Mutating an antibody Fv against ferredoxin

A tryptophan on one of ferredoxin's helices marks this site, which extends across another helix and along a proline-containing C-terminal tail. The binder was an antibody Fv, and all the structures and binding effects described here were computed, not measured.

Ferredoxin, the target: MAYVIAQPCVDVKDKACVDECPVDCIYEGVRSLYINPNECVDCGACEPVCPVEAIFYEDDVPEEWAWYKDAAVSYFDEIGDLGGAADAGPLGKDPAGVTALPPQSRA

The starting Fv: VH: EVQLVQSGAEVKKPGESLKISCKGSGYTSTDYVFGWVRQMPGKGLEWMGMIGPEDSFKYYSEKFKVQVTISADKSISTAYLQWSSLKASDTAMYYCARYKYTDDYFSEYWGQGTLVTVSS VL: DIVMTQTPLSLSVTPGQPASISCRSSQSLVNRNGYTWLHWYLQKPGQSPQLLIYEISKRASGVPDRFSGSGSGTDFTLKISRVEAEDVGVYYCMQQRGHHRTFGQGTKVEIK

Folding the sequences together gives this model.
Amino acid sequence: MAYVIAQPCVDVKDKACVDECPVDCIYEGVRSLYINPNECVDCGACEPVCPVEAIFYEDDVPEEWAWYKDAAVSYFDEIGDLGGAADAGPLGKDPAGVTALPPQSRA
Amino acid sequence: EVQLVQSGAEVKKPGESLKISCKGSGYTSTDYVFGWVRQMPGKGLEWMGMIGPEDSFKYYSEKFKVQVTISADKSISTAYLQWSSLKASDTAMYYCARYKYTDDYFSEYWGQGTLVTVSS
Amino acid sequence: DIVMTQTPLSLSVTPGQPASISCRSSQSLVNRNGYTWLHWYLQKPGQSPQLLIYEISKRASGVPDRFSGSGSGTDFTLKISRVEAEDVGVYYCMQQRGHHRTFGQGTKVEIK
């Protein structure tokens, strides 16, 4: 069980949630942030601090954004467990579903 | 230069299976998506769905999600559109497109189309 | 599902005269952040579709400035200030709200 970052984060990447994660499992891609579901301890600390309300418990993700759960799983299955976002730094890659979205915010 | 080359025209009978292809070249990134568009004879464009070949991301239009299968082989940069049992109403031109958005540009390329004719 | 309705469905134009095509959506196309992703495509006879206008009003590469797009919410317009012979074909609006894409029925533009 894990929390999921969904579409409101795309092209925003506020990062308030990163500071709240006790296991440092919130990683930075190009256009969004991603919670590693293999590292998440289901504490919920990240959810209330997101200014764009992008973070959901996996069972509460709106239907239209349910694919973000699968995207996170696939993303970290491919990259592997990194053992902490701070040491990994920006990963330089997004899931294909994110790259298929038009810009979600102005630069 | 980015190019999308689709497989050749097909003439089939109702009930037969078919798999058509769209091969991309001229790029190094694998985070693009491929989309499929149908155009029935004398009709407009209908978006069918898309696939991200790298991570198996798929999204179907509700109309088409039980009628076709979209797949890809990332090792050869190829997307596929497949029917298990063709109907006469599947007669159409089928286009593939490849696209990617960034925060400062929109990139979109189209294949030449594959004519599929299904007749008894 | 979002329905895109174009008017007119057919347009016959004297060369050098303006043309205007309307596209209306069944729902607002405005995203969570106030942006709208509405595009226009041209399919010339015997060719694949090509992007003409993206993000309501931005011209794709190589598109002449006689083409312009406008609109907001549910109501969008493509204008050609002076129609030329090379502009014949079928024009489609297309919405992209997230991953879901929907084309209008098309507007056939012919030279009179």

Binder residues are labelled HC for the heavy chain or LC for the light chain, and all others belong to the target. Numbering is sequential along each chain, not by an antibody scheme.

The starting design was the first incumbent, the design to beat. Its HC Val33, HC Phe57 and LC His99 lay against the helix from Ala96 to Ala100, with the histidine also reaching Trp67. HC Tyr101, LC Trp37 and LC Tyr35 lined the tail from Leu101 to Arg106.

The first trial, HC D55I, put a branched hydrocarbon in place of a CDR-H2 aspartate that just grazed Ala96. Predicted binding was weaker. The variant could not be placed reliably on the target, and so light an original contact offered little explanation.

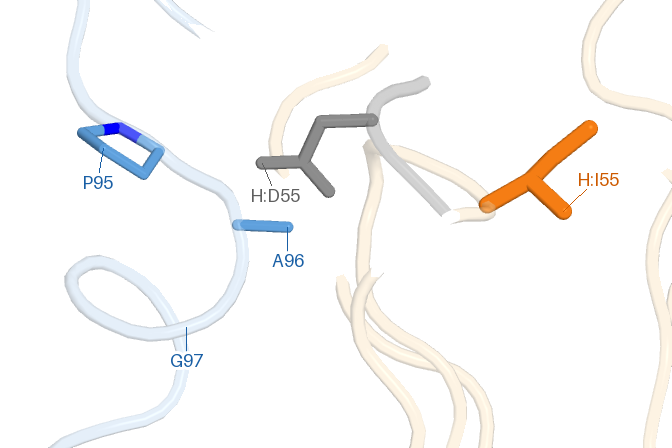
HC D55I near target Pro95, Ala96 and Gly97, with the old side chain gray, the new one orange and target residues blue. Dashes in these pictures mark polar contacts in a single prediction; the text counts only contacts that most of the models share.

The second trial, HC D55E, kept the negative charge beside Ala96 and added one methylene. It too scored below the incumbent and gave no dependable pose. Charge alone was evidently not enough, so perhaps the short aspartate suited the local shape of the loop.

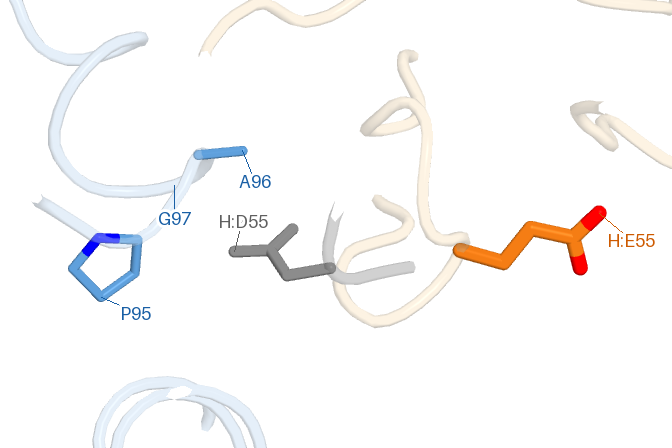
HC D55E beside target Pro95, Ala96 and Gly97.

The third trial combined HC V33K, at the CDR-H1 valine resting on Ala100, with HC K100Y, at a CDR-H3 lysine with no persistent target contact. The pair was predicted to destabilize the complex, and its geometry was uncertain. A charge against an alanine methyl group could have been costly, but neither mutation was tested alone.

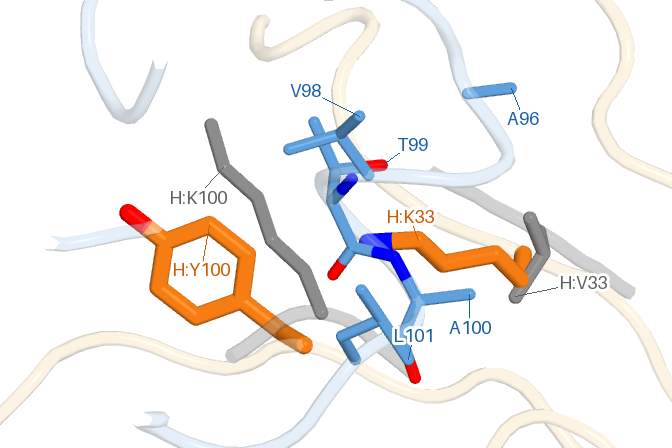
HC V33K and HC K100Y with target Ala96, Thr99, Ala100 and Leu101.

In the fourth trial, HC Y101L and LC Y35G removed two tyrosines. The first had covered Leu101, Pro102 and Pro103, while the second lay along Ser105 and Arg106 and hydrogen-bonded to the Arg106 backbone. Predicted binding was essentially unchanged, so the incumbent stayed. The leucine settled against Ala100, the glycine only brushed Gln104, LC Gln96 left Pro102, and HC Glu62 approached the like-charged Glu63. These contacts did not explain why the losses were tolerated.

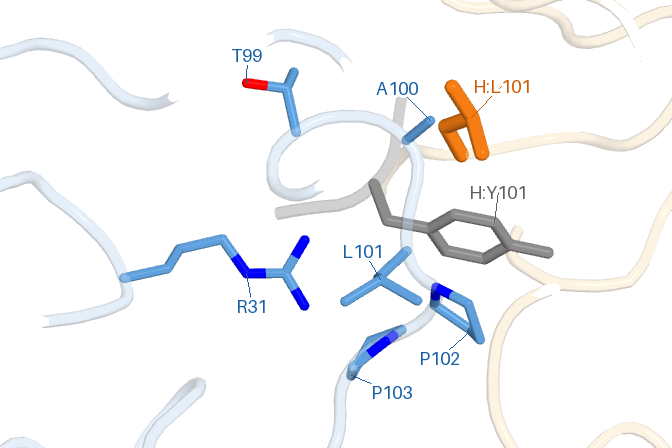
HC Y101L with target Ala100, Leu101, Pro102 and Pro103.

The fifth trial paired HC F57L with LC W37L. The CDR-H2 phenylalanine had lain over Ala96 and Gly97, and the framework tryptophan had met both Pro102 and Pro103, with a hydrogen bond to the Pro103 backbone. The change was expected to reduce affinity. No convincing pose emerged. Leucine offers neither a flat ring nor a side-chain hydrogen-bond donor, so either replacement might have been responsible.

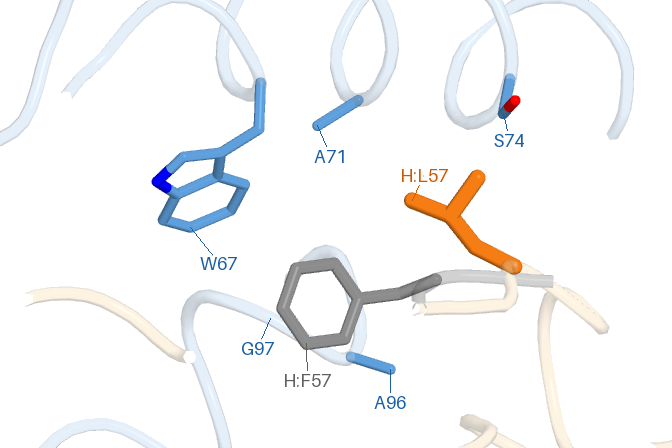
HC F57L near target Trp67, Ala96 and Gly97.

The sixth trial replaced the same ring over Ala96 and Gly97 through HC F57I, and added HC Y99T at a CDR-H3 position lacking a steady partner on the target. This variant was predicted to bind more weakly and had no well-defined placement. Lost ring packing and altered support for CDR-H3 were both plausible causes.

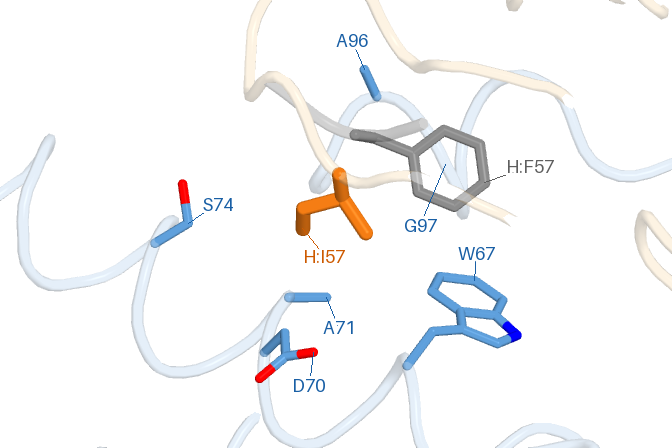
HC F57I among target Trp67, Ala71, Ala96 and Gly97.

The seventh trial introduced two acids, HC F57E at the Ala96 and Gly97 contact and LC N33D at a CDR-L1 asparagine hydrogen-bonded to the Gln104 backbone. It scored about level with the incumbent and was not kept. The glutamate only skimmed Ala71 and Ala96, and the aspartate rested on Ser105. Meanwhile HC Tyr59 reached Gly97 and LC Tyr35 reached Pro103, which may have compensated for the missing ring.

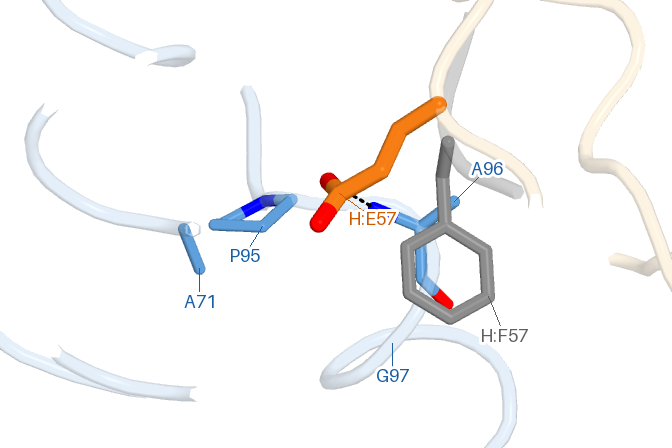
HC F57E with target Ala71, Pro95, Ala96 and Gly97.

The eighth trial enlarged two residues, with HC V33L at the Ala100 contact and LC G98R at a CDR-L3 glycine lightly touching Gln7, Leu101 and Pro102. Predicted binding was weaker, with no trustworthy model of the complex. Crowding was a reasonable guess, since both mutations added bulk close to the target.

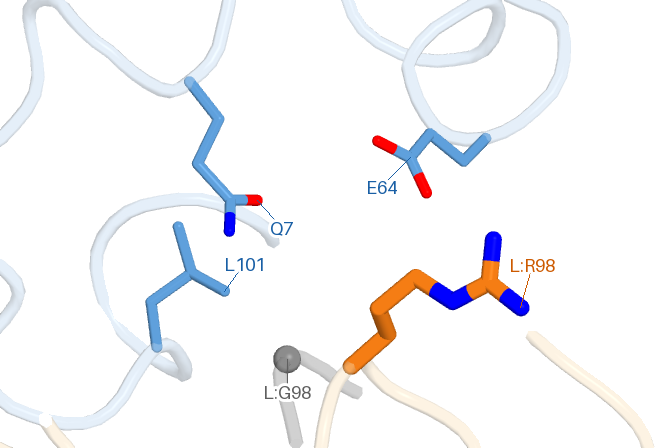
LC G98R near target Gln7, Glu64 and Leu101.

In the ninth trial, HC F57H alone set a smaller, more polar ring in place of the one on Ala96 and Gly97. It was predicted to destabilize the complex, and the pose was unresolved. Phenylalanine probably suited the shallow surface left by these small residues, although the seventh trial suggested that it could be spared when other contacts rearranged.

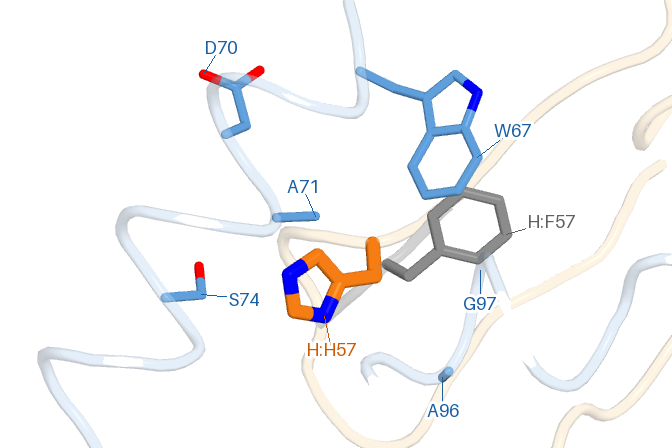
HC F57H beside target Trp67, Ala96 and Gly97.

The tenth trial joined HC Y101V, at the CDR-H3 tyrosine over Leu101, Pro102 and Pro103, to LC R32I, at a CDR-L1 arginine lying against Pro8 and Trp65. The variant was predicted to bind far more tightly and became the incumbent, carrying both mutations forward. Yet the valine made only glancing contacts with Arg31 and the stretch from Thr99 to Pro103, and the isoleucine scarcely reached Val52. LC Tyr35 gained Pro103, while HC Val33 lost Ala100 and LC Asn33 lost its bond to Gln104. Trimming two large side chains may have let the tail seat better, but the contacts did not account for so large a gain, and neither mutation could be credited alone.

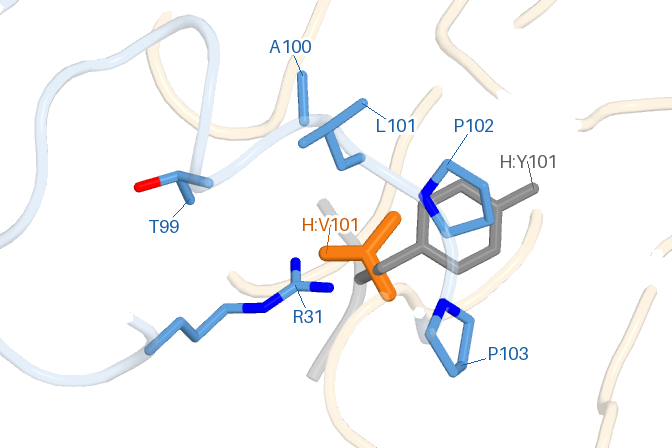
HC Y101V with target Arg31 and Thr99 through Pro103.

The eleventh trial, LC N31H, changed a CDR-L1 asparagine that in the new incumbent hydrogen-bonded to the Gln104 backbone. The mutation was expected to enhance affinity and was carried forward. The histidine itself barely met Gln104, but LC Asn33 formed a backbone-to-backbone hydrogen bond with Arg106, and HC Lys65 formed a salt bridge with Glu63. The benefit was therefore probably indirect, through a small adjustment in how the partners sat.

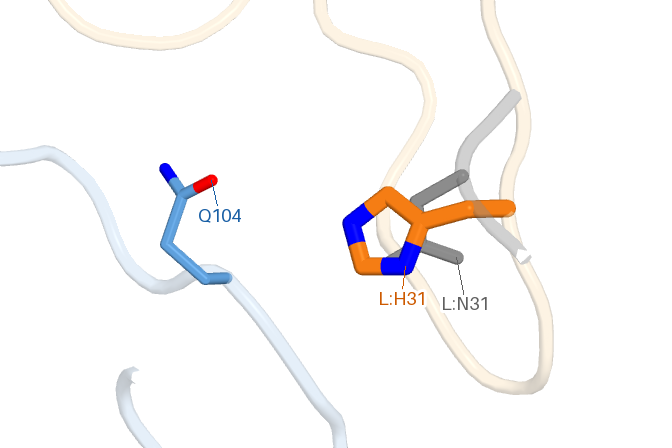
LC N31H beside target Gln104.

By the twelfth trial, HC Val101 sat against Pro102 and Pro103, and HC V101E put a carboxylate there. This scored far below the incumbent. The glutamate kept only Pro103, LC Trp37 lost Pro102, and both interactions gained in the previous trial disappeared. New hydrogen bonds from LC Asn33 and LC Tyr35 to the tail backbone did not make up the difference. Proline rings offer a charge nothing in return for its lost water, which likely explained the penalty.

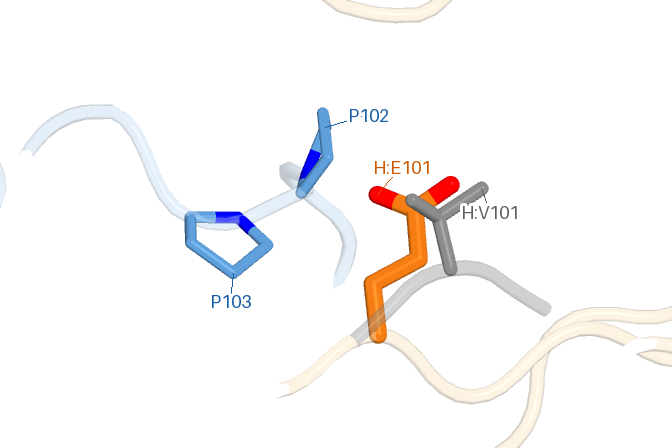
HC V101E against target Pro102 and Pro103.

The thirteenth trial, LC H99P, replaced the CDR-L3 histidine that nestled against Trp67, Ala100 and Leu101 and hydrogen-bonded to the Gly97 backbone. Predicted binding was weaker. Proline retained only Trp67, and the pose shifted. HC Val33 met Ala96 and Ala100, but the Glu63 salt bridge and the Arg106 backbone bond were lost, and one pairing of like charges gave way to another, HC Glu54 near Glu78. The histidine had apparently helped hold the binder in register on the helix.

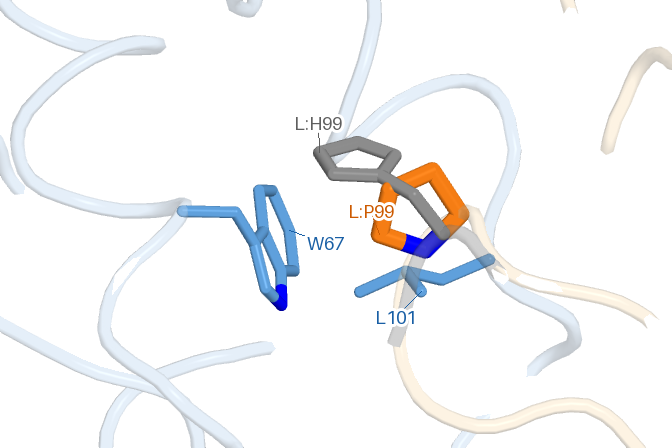
LC H99P with target Trp67 and Leu101.

The fourteenth trial, LC R97L, exchanged a CDR-L3 arginine, salt-bridged to Glu64, for a neutral side chain. It was expected to reduce affinity sharply. No reliable pose remained to inspect, but the likeliest cause was that leucine left the acid without its partner.

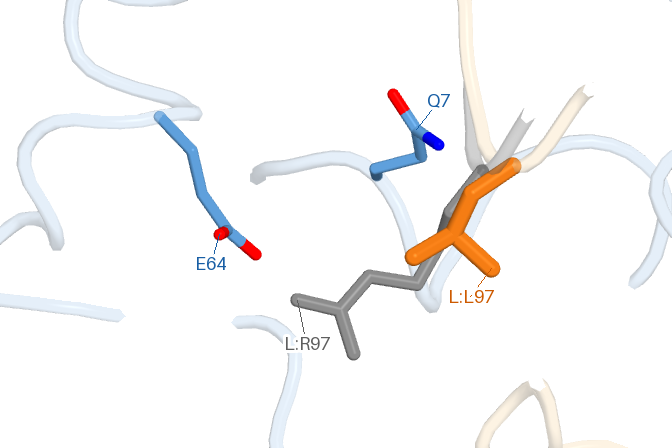
LC R97L near target Gln7 and Glu64.

In the fifteenth trial, HC V101F placed an aromatic ring where the valine met Pro102 and Pro103. The variant was predicted to bind more weakly. Phenylalanine still contacted both prolines, yet the salt bridge between HC Lys65 and Glu63 was gone. Its nonpolar character seemed acceptable, while its bulk may have disturbed the fit elsewhere.

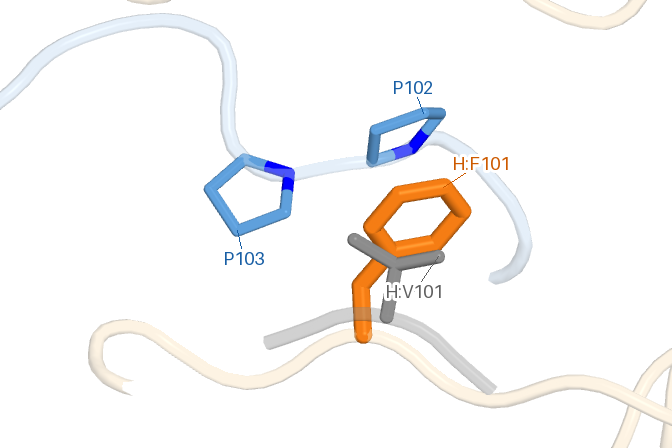
HC V101F against target Pro102 and Pro103.

The sixteenth trial, LC H99Y, offered a larger ring in place of the histidine that touched Trp67, Ala100 and Leu101 and bonded to Gly97. It was predicted to destabilize the complex severely, and no credible placement was found. Tyrosine was probably too long to occupy that niche and reproduce the hydrogen bond, which proline had also failed to supply.

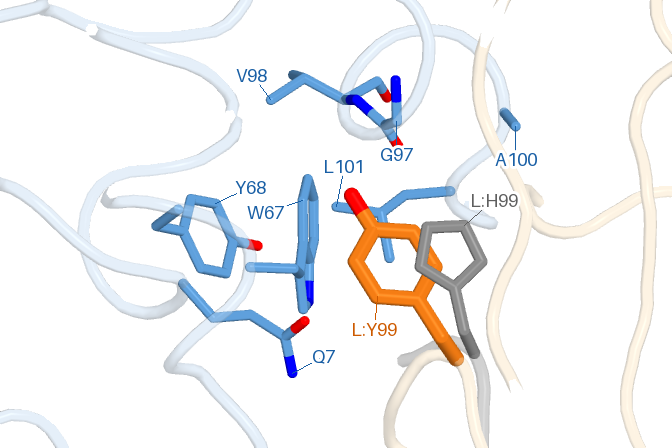
LC H99Y among target Trp67, Gly97, Ala100 and Leu101.

The best design overall came from the eleventh trial and carried HC Y101V, LC R32I and LC N31H. Its predicted binding was far stronger than that of the start, though its modelled interface was only moderately certain.

The final Fv: VH: EVQLVQSGAEVKKPGESLKISCKGSGYTSTDYVFGWVRQMPGKGLEWMGMIGPEDSFKYYSEKFKVQVTISADKSISTAYLQWSSLKASDTAMYYCARYKVTDDYFSEYWGQGTLVTVSS VL: DIVMTQTPLSLSVTPGQPASISCRSSQSLVHINGYTWLHWYLQKPGQSPQLLIYEISKRASGVPDRFSGSGSGTDFTLKISRVEAEDVGVYYCMQQRGHHRTFGQGTKVEIK

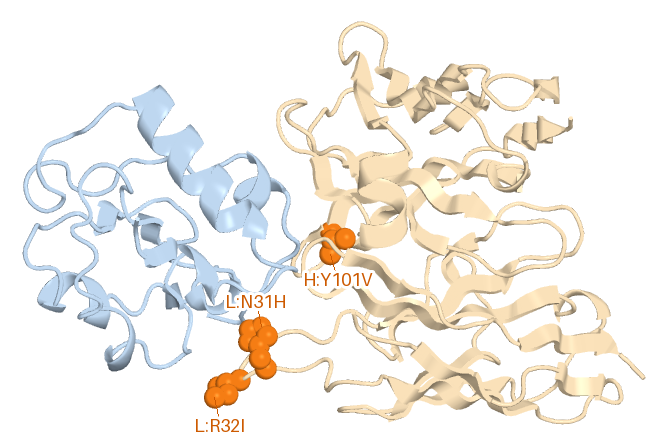
The whole final complex, with ferredoxin pale blue, the binder pale orange and side chains that differ from the start as orange spheres.

The predictions favored a binder that gripped the tail and the helix together. At Pro102 and Pro103 they preferred a compact nonpolar residue at HC 101, with valine above phenylalanine and far above glutamate. LC Trp37, LC Tyr35 and LC Asn33 lined the tail and LC Glu55 paired with Arg106, although none was tested alone and the tyrosine was dispensable in one pairing. Nearby, histidine was preferred to asparagine at LC 31, while isoleucine at LC 32 was supported only together with the valine.

Over Trp67 and the helix from Ala96 to Ala100, the predictions favored phenylalanine at HC 57 and a hydrogen-bonding histidine at LC 99. The acidic loop was best met by positive charges, with LC Arg97 on Glu64 and, on less direct evidence, HC Lys65 on Glu63. The changes to avoid were an acid against the prolines, extra bulk at HC 101 or LC 99, loss of LC Arg97, and replacement of HC Asp55, however little it appeared to touch.